# Mutations in an antibody Fv against the lipocalin-like domain of *Tannerella forsythia*

The target is a lipocalin-like domain-containing protein from *Tannerella forsythia*.

Target sequence: MKQQIILWIGALLLLTAAAGCEKKDQASSIEGKWSLIKKQGGFSEEKTFEINEVLCIFYSNGLVEVKTTLSPAPFLSEGTYKYSLTSEKVIIINGKSYEFSINQHQLRLIDNAVSDGDIFEFRKI

Starting antibody Fv, with each chain numbered sequentially from its first residue: VH: EVQLVESGGGLVQPGGSLRLSCAASGFTFSKYAMHWVRQAPGKGLEWVGAISRDGAKTNYADSVKGRFTISADTSKNTAYLQMNSLRAEDTAVYYCARPLPGFGRYPFDYWGQGTLVTVSS VL: DIQMTQSPSSLSASVGDRVTITCRASQVINYFLAWYQQKPGKAPKLLIYAADTLESGVPSRFSGSGSGTDFTLTISSLQPEDFATYYCQQYYNAPPTFGQGTKVEIK

Co-folded model of the target and the binder:
Amino acid sequence: MKQQIILWIGALLLLTAAAGCEKKDQASSIEGKWSLIKKQGGFSEEKTFEINEVLCIFYSNGLVEVKTTLSPAPFLSEGTYKYSLTSEKVIIINGKSYEFSINQHQLRLIDNAVSDGDIFEFRKI
Amino acid sequence: EVQLVESGGGLVQPGGSLRLSCAASGFTFSKYAMHWVRQAPGKGLEWVGAISRDGAKTNYADSVKGRFTISADTSKNTAYLQMNSLRAEDTAVYYCARPLPGFGRYPFDYWGQGTLVTVSS
Amino acid sequence: DIQMTQSPSSLSASVGDRVTITCRASQVINYFLAWYQQKPGKAPKLLIYAADTLESGVPSRFSGSGSGTDFTLTISSLQPEDFATYYCQQYYNAPPTFGQGTKVEIK
């Protein structure tokens, strides 16, 4: 059985991070403003985006706001959605599970519902 | 039980062609991309290419682009690797492999037993 | 392409030993790292994915750790059936790439 979301000890550390005194601590948190810079399906050509064409704003209250000037929307349609971090490696946005990874400059979301799902790469702004 | 069985390997001269088959069973074939990975004798593993789960798109390693073609026949639960313009450095055991579902791309949870391709004059 | 470098290339150890194999990526790959075991004449077998998640049916003496660029496979108490070559593989970006392998020999 390989399809189960793996529970990680310490899974919610990103949501519980206190306001740090340093930029590094804030850059590791998902909270804040992120601009989509790349989208690639497992077998699709990479698509790139300009800063501010697609924005995701993650709030501490468990909401993410998506803003986009593009149609069709490359990620989620413009709107506000619920999100939750179920582990260090899994985020649920609008009821859909994504594998995610995060560092100071990059947020990567992977559609993990299929083996060749889309990968979304965001830059912190 | 999940099974992948490669066939079609053999001895071929440089510049020749060969077609490998990967017969799948024990899972829903159309829900998975299919990958080919090769291993030269005594060497490590090298990804060759893949076909999307709907059969519509392919990706290849630079070392085989333009010479190899991956296809699939969902009615037969079979993927194929057509190898043209073969070179000595293509000598390897060729594996087909199924990607781990639900976790991005390319870790492979099931592999076939492999089929040997020898390219020699 | 992302290059994966394993260390050591080979090692010898006794049954019961703790064995550690390292893998380094040429760029940050977060935790998108898998480990495989390959015995002579057999296909690779997935042991670990997502750097530290054990594949179903893999004995608990195997563990993985690391993130970013540096990763470790540990066998806590080596058994005779663990004689094999071990490969790491990144799946952060296409093409997926493998380390050169580490051969583990039982003394």

All structures and outcomes here are computed by a structure prediction model, and none has been tested by experiment.

## Light-chain loops and the heavy-chain R105 position

The first candidate carries heavy-chain R105H + light-chain F32Y + light-chain E55Q. It scores level with the starting design, which stays the running best. Heavy-chain R105, in CDR-H3, hydrogen-bonds to target Q40 and packs on I119; H105 gives up both and packs on G42 and D116. Light-chain Y32 adds a hydrogen bond to S101 and still packs on S101, R108 and I110, but no longer on E99. Light-chain position 55 has no steady contact either way. The gains and losses plausibly cancel.

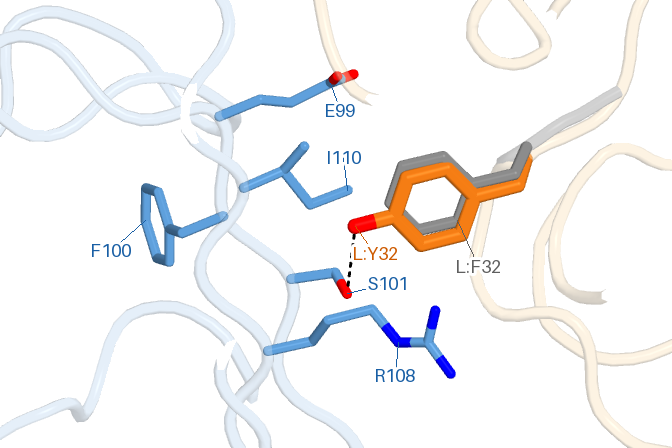
Light-chain F32Y with target residues E99, F100, S101, R108 and I110; the old side chain is gray, the new one orange and the target blue. The close-ups each come from a single predicted structure, whose polar contacts are dashed; a bond that most other predictions lack is treated as absent in the text.

The next candidate tests light-chain A94Y alone, in CDR-L3. It scores below the running best and is dropped. A94 makes no steady contact with the target, and Y94 is not placed with confidence. The much larger aromatic side chain may be hard to fit here.

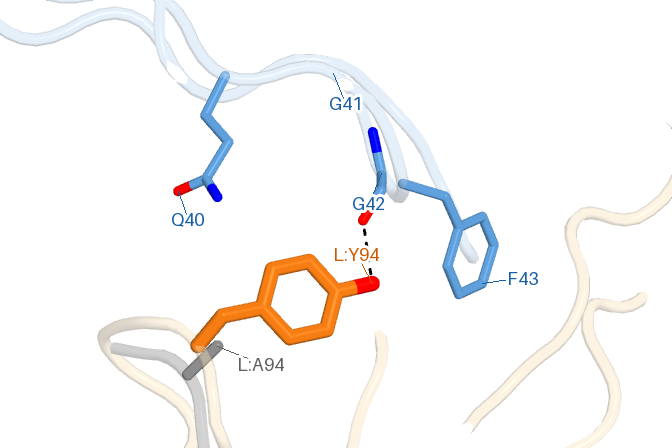
Light-chain A94Y near target residues Q40, G41, G42 and F43.

Heavy-chain L100I + heavy-chain R105K + light-chain N30Q follows. This candidate also scores below, and the running best stands. Before the change, L100 only grazes S115, R105 contacts Q40 and I119, and light-chain N30, in CDR-L1, packs on S101 and hydrogen-bonds to it. The model gives no reliable placement for the three new side chains, so the contacts cannot say which mutation costs most.

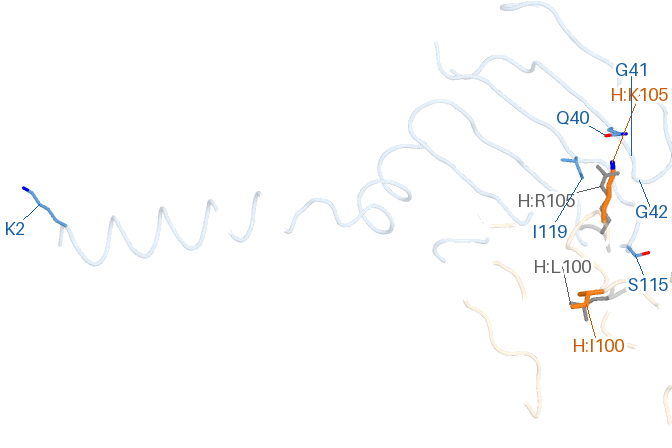
Heavy-chain R105K and L100I with target residues K2, Q40, G41, G42, S115 and I119.

The next candidate combines heavy-chain D54S + light-chain N30D. It scores far above the running best and replaces it, so both mutations are carried forward. Neither residue at heavy-chain position 54 has a steady contact, and light-chain D30 keeps the packing and hydrogen bond to S101 that N30 had. The differences lie elsewhere: the pose shifts, heavy-chain G104 (through its backbone) and light-chain Y31 each gain a hydrogen bond to E99, and light-chain Y92 loses one to Q106. The contacts do not show which mutation drives the shift.

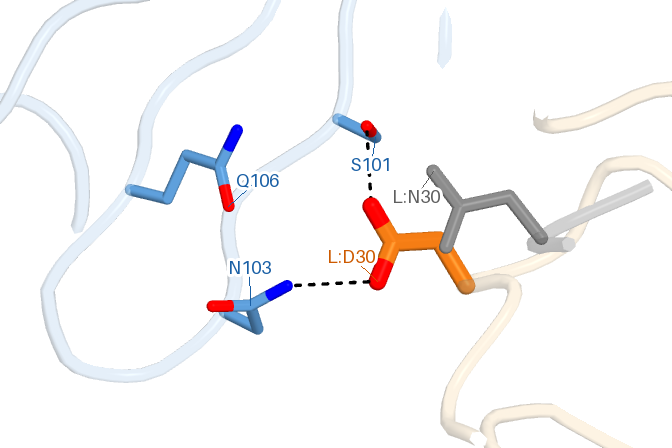
Light-chain N30D beside target residues S101, N103 and Q106.

## The CDR-H3 tip and its neighbours

Two prolines come next, heavy-chain S52P + F103P. The candidate scores far below the running best and is rejected. P52, in CDR-H2, still packs on F43, as S52 did. At the CDR-H3 tip, F103 lightly touches V90, E99 and N112, while P103 reaches only N112. The pose shifts, and the G104 backbone hydrogen bond to E99 and the packing of light-chain A50 on K89 both disappear. Proline's rigidity may disturb one or both loops.

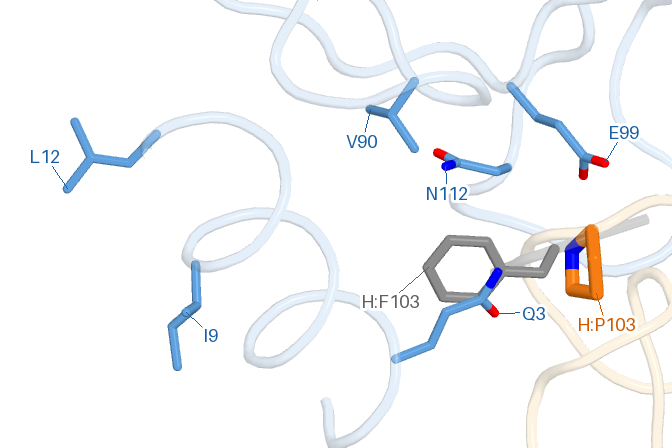
Heavy-chain F103P with target residues Q3, I9, L12, V90, E99 and N112.

Another candidate carries heavy-chain A33S + P101T + R105F. It too scores far below, leaving the running best unchanged. A33, in CDR-H1, packs on F43 and hydrogen-bonds to S115 through its backbone. In the current pose the R105 side chain hydrogen-bonds to the backbone of G117 and packs on I119, while P101 has no steady contact. None of the replacements is confidently placed, so the loss cannot be assigned to any one of them.

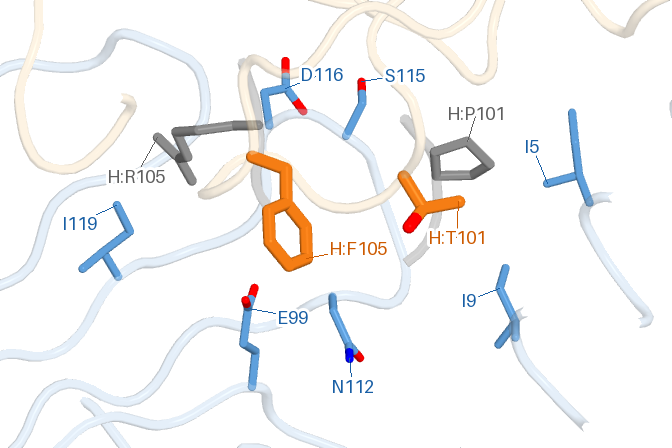
Heavy-chain R105F and P101T, laid onto the earlier pose, with target residues I5, I9, E99, N112, S115, D116 and I119.

Heavy-chain F103Y is then tried alone. It scores above the running best and is carried forward. On paper its contacts look no richer: Y103 lightly touches E99 and N112 but not V90, and the G104 backbone hydrogen bond to E99 is lost. Tyrosine's hydroxyl may simply suit these polar neighbours better than phenylalanine's bare ring.

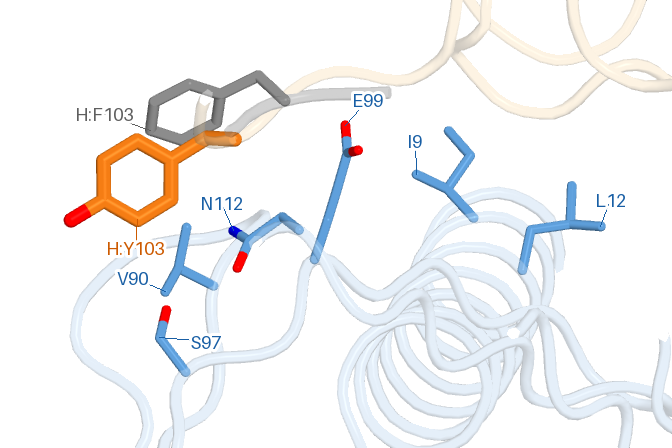
Heavy-chain F103Y with target residues I9, L12, V90, S97, E99 and N112.

## The heavy-chain face around F43 and D116

Heavy-chain R53S + light-chain Y92F makes the next candidate, which scores far below the running best and is discarded. R53, in CDR-H2, forms a salt bridge with D116, hydrogen-bonds to it through its backbone, and packs on V114 and D116. Light-chain Y92 packs on R108 and makes a backbone hydrogen bond to it. Neither new residue is placed reliably. The pair removes a positive charge and a hydroxyl together, and their effects cannot be separated.

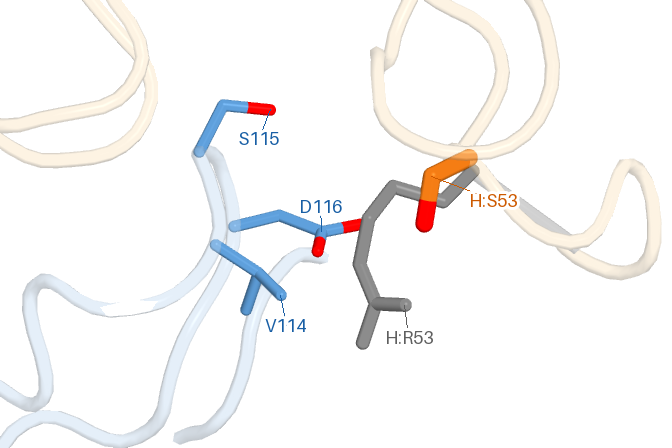
Heavy-chain R53S, laid onto the earlier pose, with target residues V114, S115 and D116.

R53S returns in heavy-chain A33S + heavy-chain R53S + light-chain T53D. This candidate scores level with the running best, which is kept. S33 retains A33's contacts and adds a side-chain hydrogen bond to S115. S53 loses the salt bridge but hydrogen-bonds to D116 through both backbone and side chain. Light-chain D53 forms a salt bridge with K89, where T53 made only slight contact, and the heavy-chain G102 backbone gains a hydrogen bond to N112. The new polar contacts may offset the lost salt bridge.

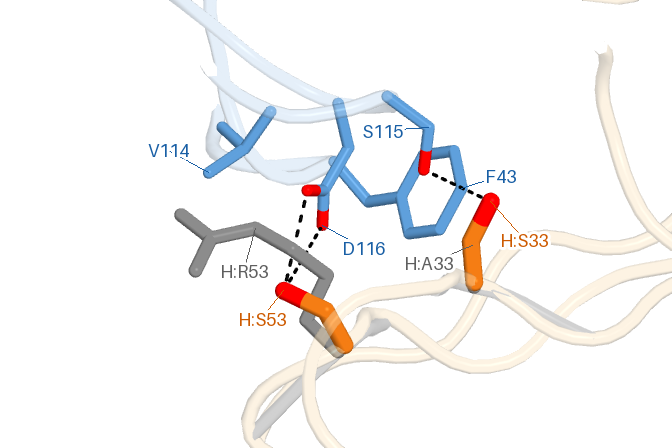
Heavy-chain A33S and R53S with target residues F43, V114, S115 and D116.

Heavy-chain G102F + G104N replaces two CDR-H3 glycines. The candidate scores below the running best and goes no further. Both glycines make only slight contact with the target. F102 and N104 each gain a backbone hydrogen bond to N112, and N104 also packs on S115. More contacts do not bring a better score here; the cost may be the loss of glycine's flexibility.

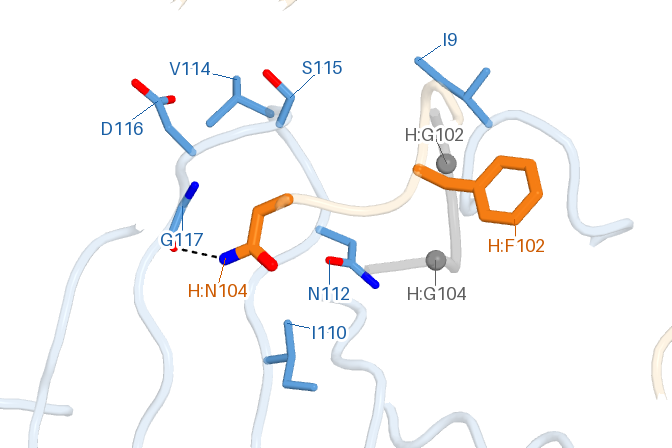
Heavy-chain G104N and G102F, with the old binder laid onto the new pose, near target residues I9, I110, N112, V114, S115, D116 and G117.

Heavy-chain A50G + R53Y + G104A also scores below, and the running best remains. A50 packs on F43, but G50 scarcely reaches it. Y53 keeps the backbone hydrogen bond to D116 and packs there, without the salt bridge or the V114 contact. A104 gains a backbone hydrogen bond to N112, as does G102, while heavy-chain H35 now packs on F43 and R105 on G42. These additions do not make up the difference, perhaps partly because the salt bridge is gone.

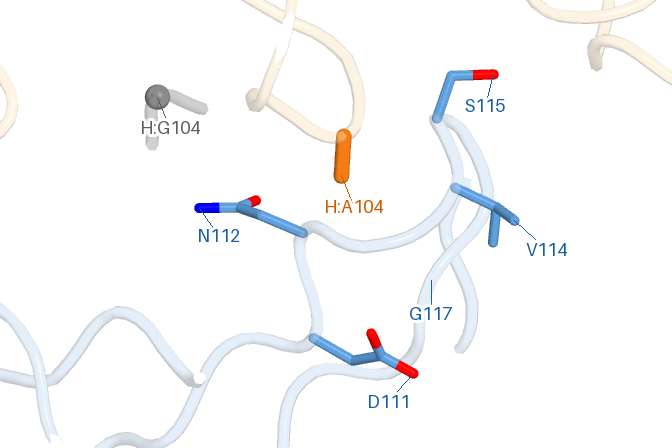
Heavy-chain G104A, with the old binder laid onto the new pose, near target residues D111, N112, V114, S115 and G117.

## Tyrosines, CDR-H2 and CDR-H3 together

Heavy-chain Y106R + light-chain Y31I scores far below the running best and is rejected. Heavy-chain Y106 has no steady contact at this stage. Light-chain Y31 is busy: its side chain hydrogen-bonds to E99 and to the backbone of K89 and F100, and it packs on K89, E99 and S101. The new residues are not confidently placed. Isoleucine's side chain cannot form those hydrogen bonds, which may account for part of the drop.

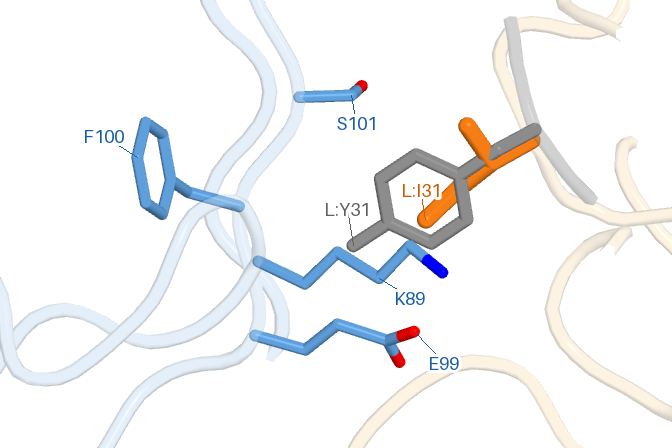
Light-chain Y31I, laid onto the earlier pose, with target residues K89, E99, F100 and S101.

Three larger aromatics enter CDR-H2 in heavy-chain A50F + I51Y + R53Y. The candidate scores far below, so the running best is unchanged. A50 packs on F43, I51 grazes it, and R53 holds D116. No replacement has a trustworthy placement. Added bulk beside F43 may crowd the interface, though the three mutations are not separated.

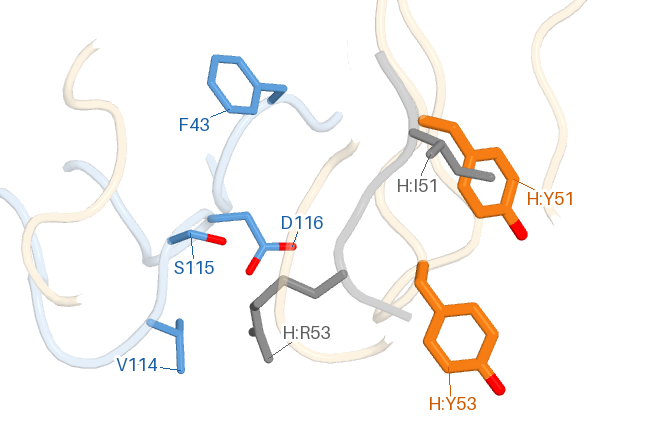
Heavy-chain R53Y and I51Y with target residues F43, V114, S115 and D116.

Heavy-chain S52N + R53S + R105F scores far above the running best, and all three mutations are carried forward. N52 keeps the packing on F43 and adds packing and a hydrogen bond to D116, while S53 only brushes S115 and D116. R105 had sat close to the like-charged target R108 and packed on I119; F105 packs on G42 and F43 instead. The pose shifts, the side chains of N59 and Y103 gain hydrogen bonds to the backbone of G42, and Y103 packs on I110. Light-chain A50 loses its backbone hydrogen bond to K89. Relief of the charge clash may contribute, but the credit belongs to the set.

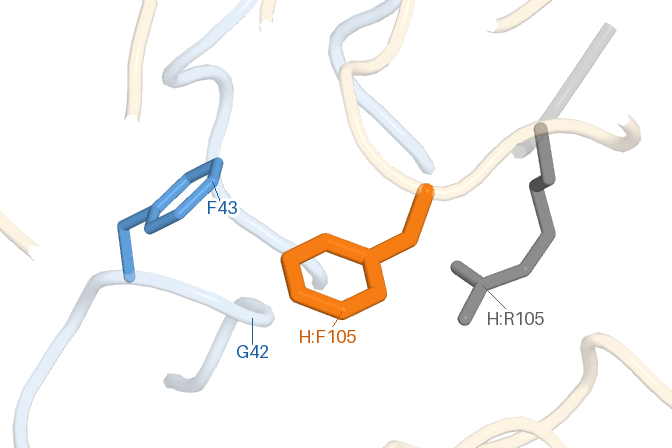
Heavy-chain R105F, with the old binder laid onto the new pose, beside target residues G42 and F43.

## CDR-L1, CDR-L2 and their partners

Light-chain V28Y + Y31Q scores far below the running best and is dropped. Y28 hydrogen-bonds to N103, where V28 packs. Q31, however, barely reaches K89 and loses Y31's contacts with E99, F100 and S101. Heavy-chain Y106 gains packing on I110. The loss of tyrosine's aromatic ring at position 31 is a likely contributor.

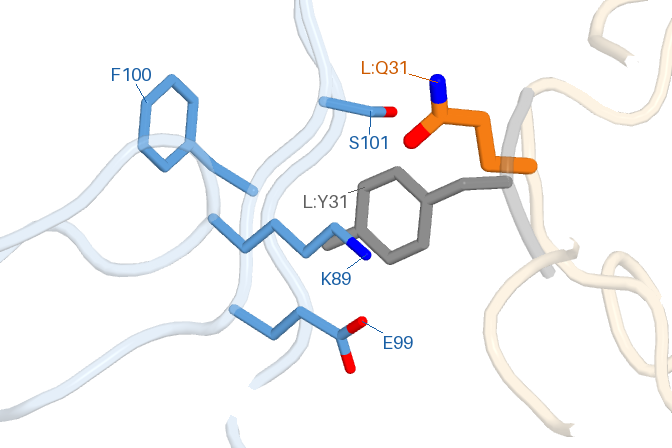
Light-chain Y31Q with target residues K89, E99, F100 and S101.

Heavy-chain N52S + light-chain D30N restores the starting residue at both positions. The candidate scores below, and the running best holds. S52 still packs on F43 but loses D116. Light-chain N30 hydrogen-bonds to S101, N103 and Q106, yet the packing of D30 on S101 and N103 is gone. Light-chain Y92 gains a hydrogen bond to Q106, while light-chain D52 loses its salt bridge with K89. That lost charge pairing may outweigh the new hydrogen bonds.

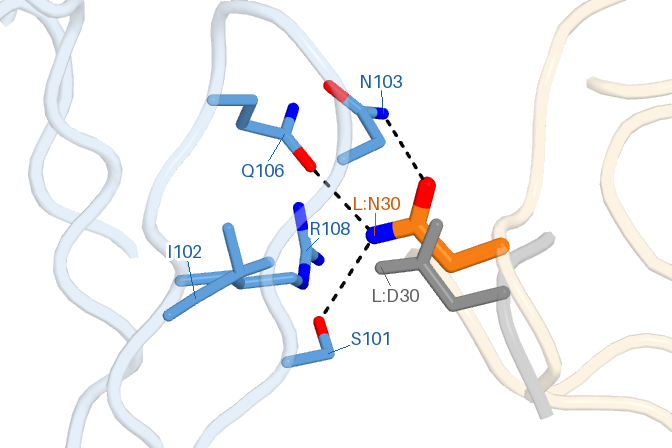
Light-chain D30N with target residues S101, I102, N103, Q106 and R108.

Heavy-chain N59I + light-chain A50W + light-chain A94Y scores far below and is not adopted. I59 packs on F43 but cannot keep N59's hydrogen bond to the backbone of G42. Light-chain W50 packs on and hydrogen-bonds to E99, giving up A50's packing on K89. Y94 only skims Q40, as A94 did G42. Light-chain Y31 loses its packing on E99, and D52 its salt bridge with K89. The bulk of W50 may displace these neighbours.

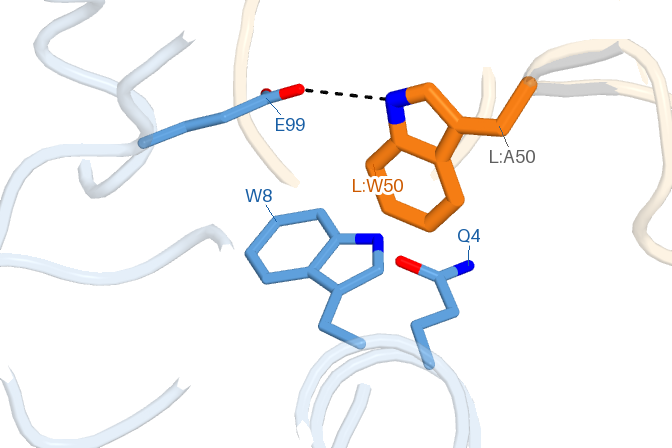
Light-chain A50W, with the old binder laid onto the new pose, near target residues Q4, W8 and E99.

The overall best is therefore the candidate that introduced heavy-chain S52N + R53S + R105F, on top of heavy-chain D54S and F103Y and light-chain N30D. It scores far above the starting design, and its interface is predicted with confidence.

Final design: VH: EVQLVESGGGLVQPGGSLRLSCAASGFTFSKYAMHWVRQAPGKGLEWVGAINSSGAKTNYADSVKGRFTISADTSKNTAYLQMNSLRAEDTAVYYCARPLPGYGFYPFDYWGQGTLVTVSS VL: DIQMTQSPSSLSASVGDRVTITCRASQVIDYFLAWYQQKPGKAPKLLIYAADTLESGVPSRFSGSGSGTDFTLTISSLQPEDFATYYCQQYYNAPPTFGQGTKVEIK

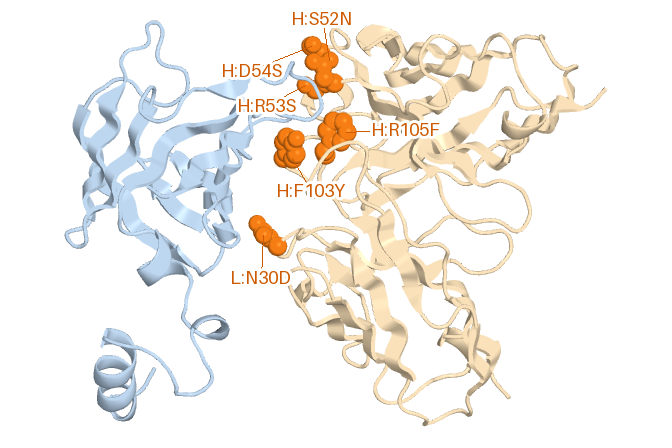
The whole final complex, with the target pale blue, the binder pale orange and the side chains that differ from the start as orange spheres.

## What this target wants from a binder

The predictions favor a heavy chain that surrounds F43 with modest side chains. Alanine serves at positions 33 and 50; glycine and phenylalanine at 50 both appear in lower-scoring candidates, though never alone. Asparagine at 52 reaches D116 as well as F43, and asparagine at 59 holds the backbone of G42. Position 53 depends on context: serine appears in candidates scoring far below, level and far above, so R53's salt bridge is replaceable with the right partners.

In CDR-H3, tyrosine at 103 is the clearest lesson, since it improves the score alone. Phenylalanine at 105 succeeds only in the set with N52 and S53, having failed in other company. The glycines at 102 and 104 are best left alone, on the evidence of combined mutations.

On the light chain, Y31 should stay an aromatic residue that can hydrogen-bond around K89, E99 and F100; both candidates that replace it score far below. Aspartate at 30 is favored beside S101 and N103, and D52 offers K89 an opposite charge. Position 94 should stay small, since tyrosine scores lower there even alone. Tryptophan at 50 and the loss of Y92's hydroxyl are also best avoided, with less certainty because other mutations came with them.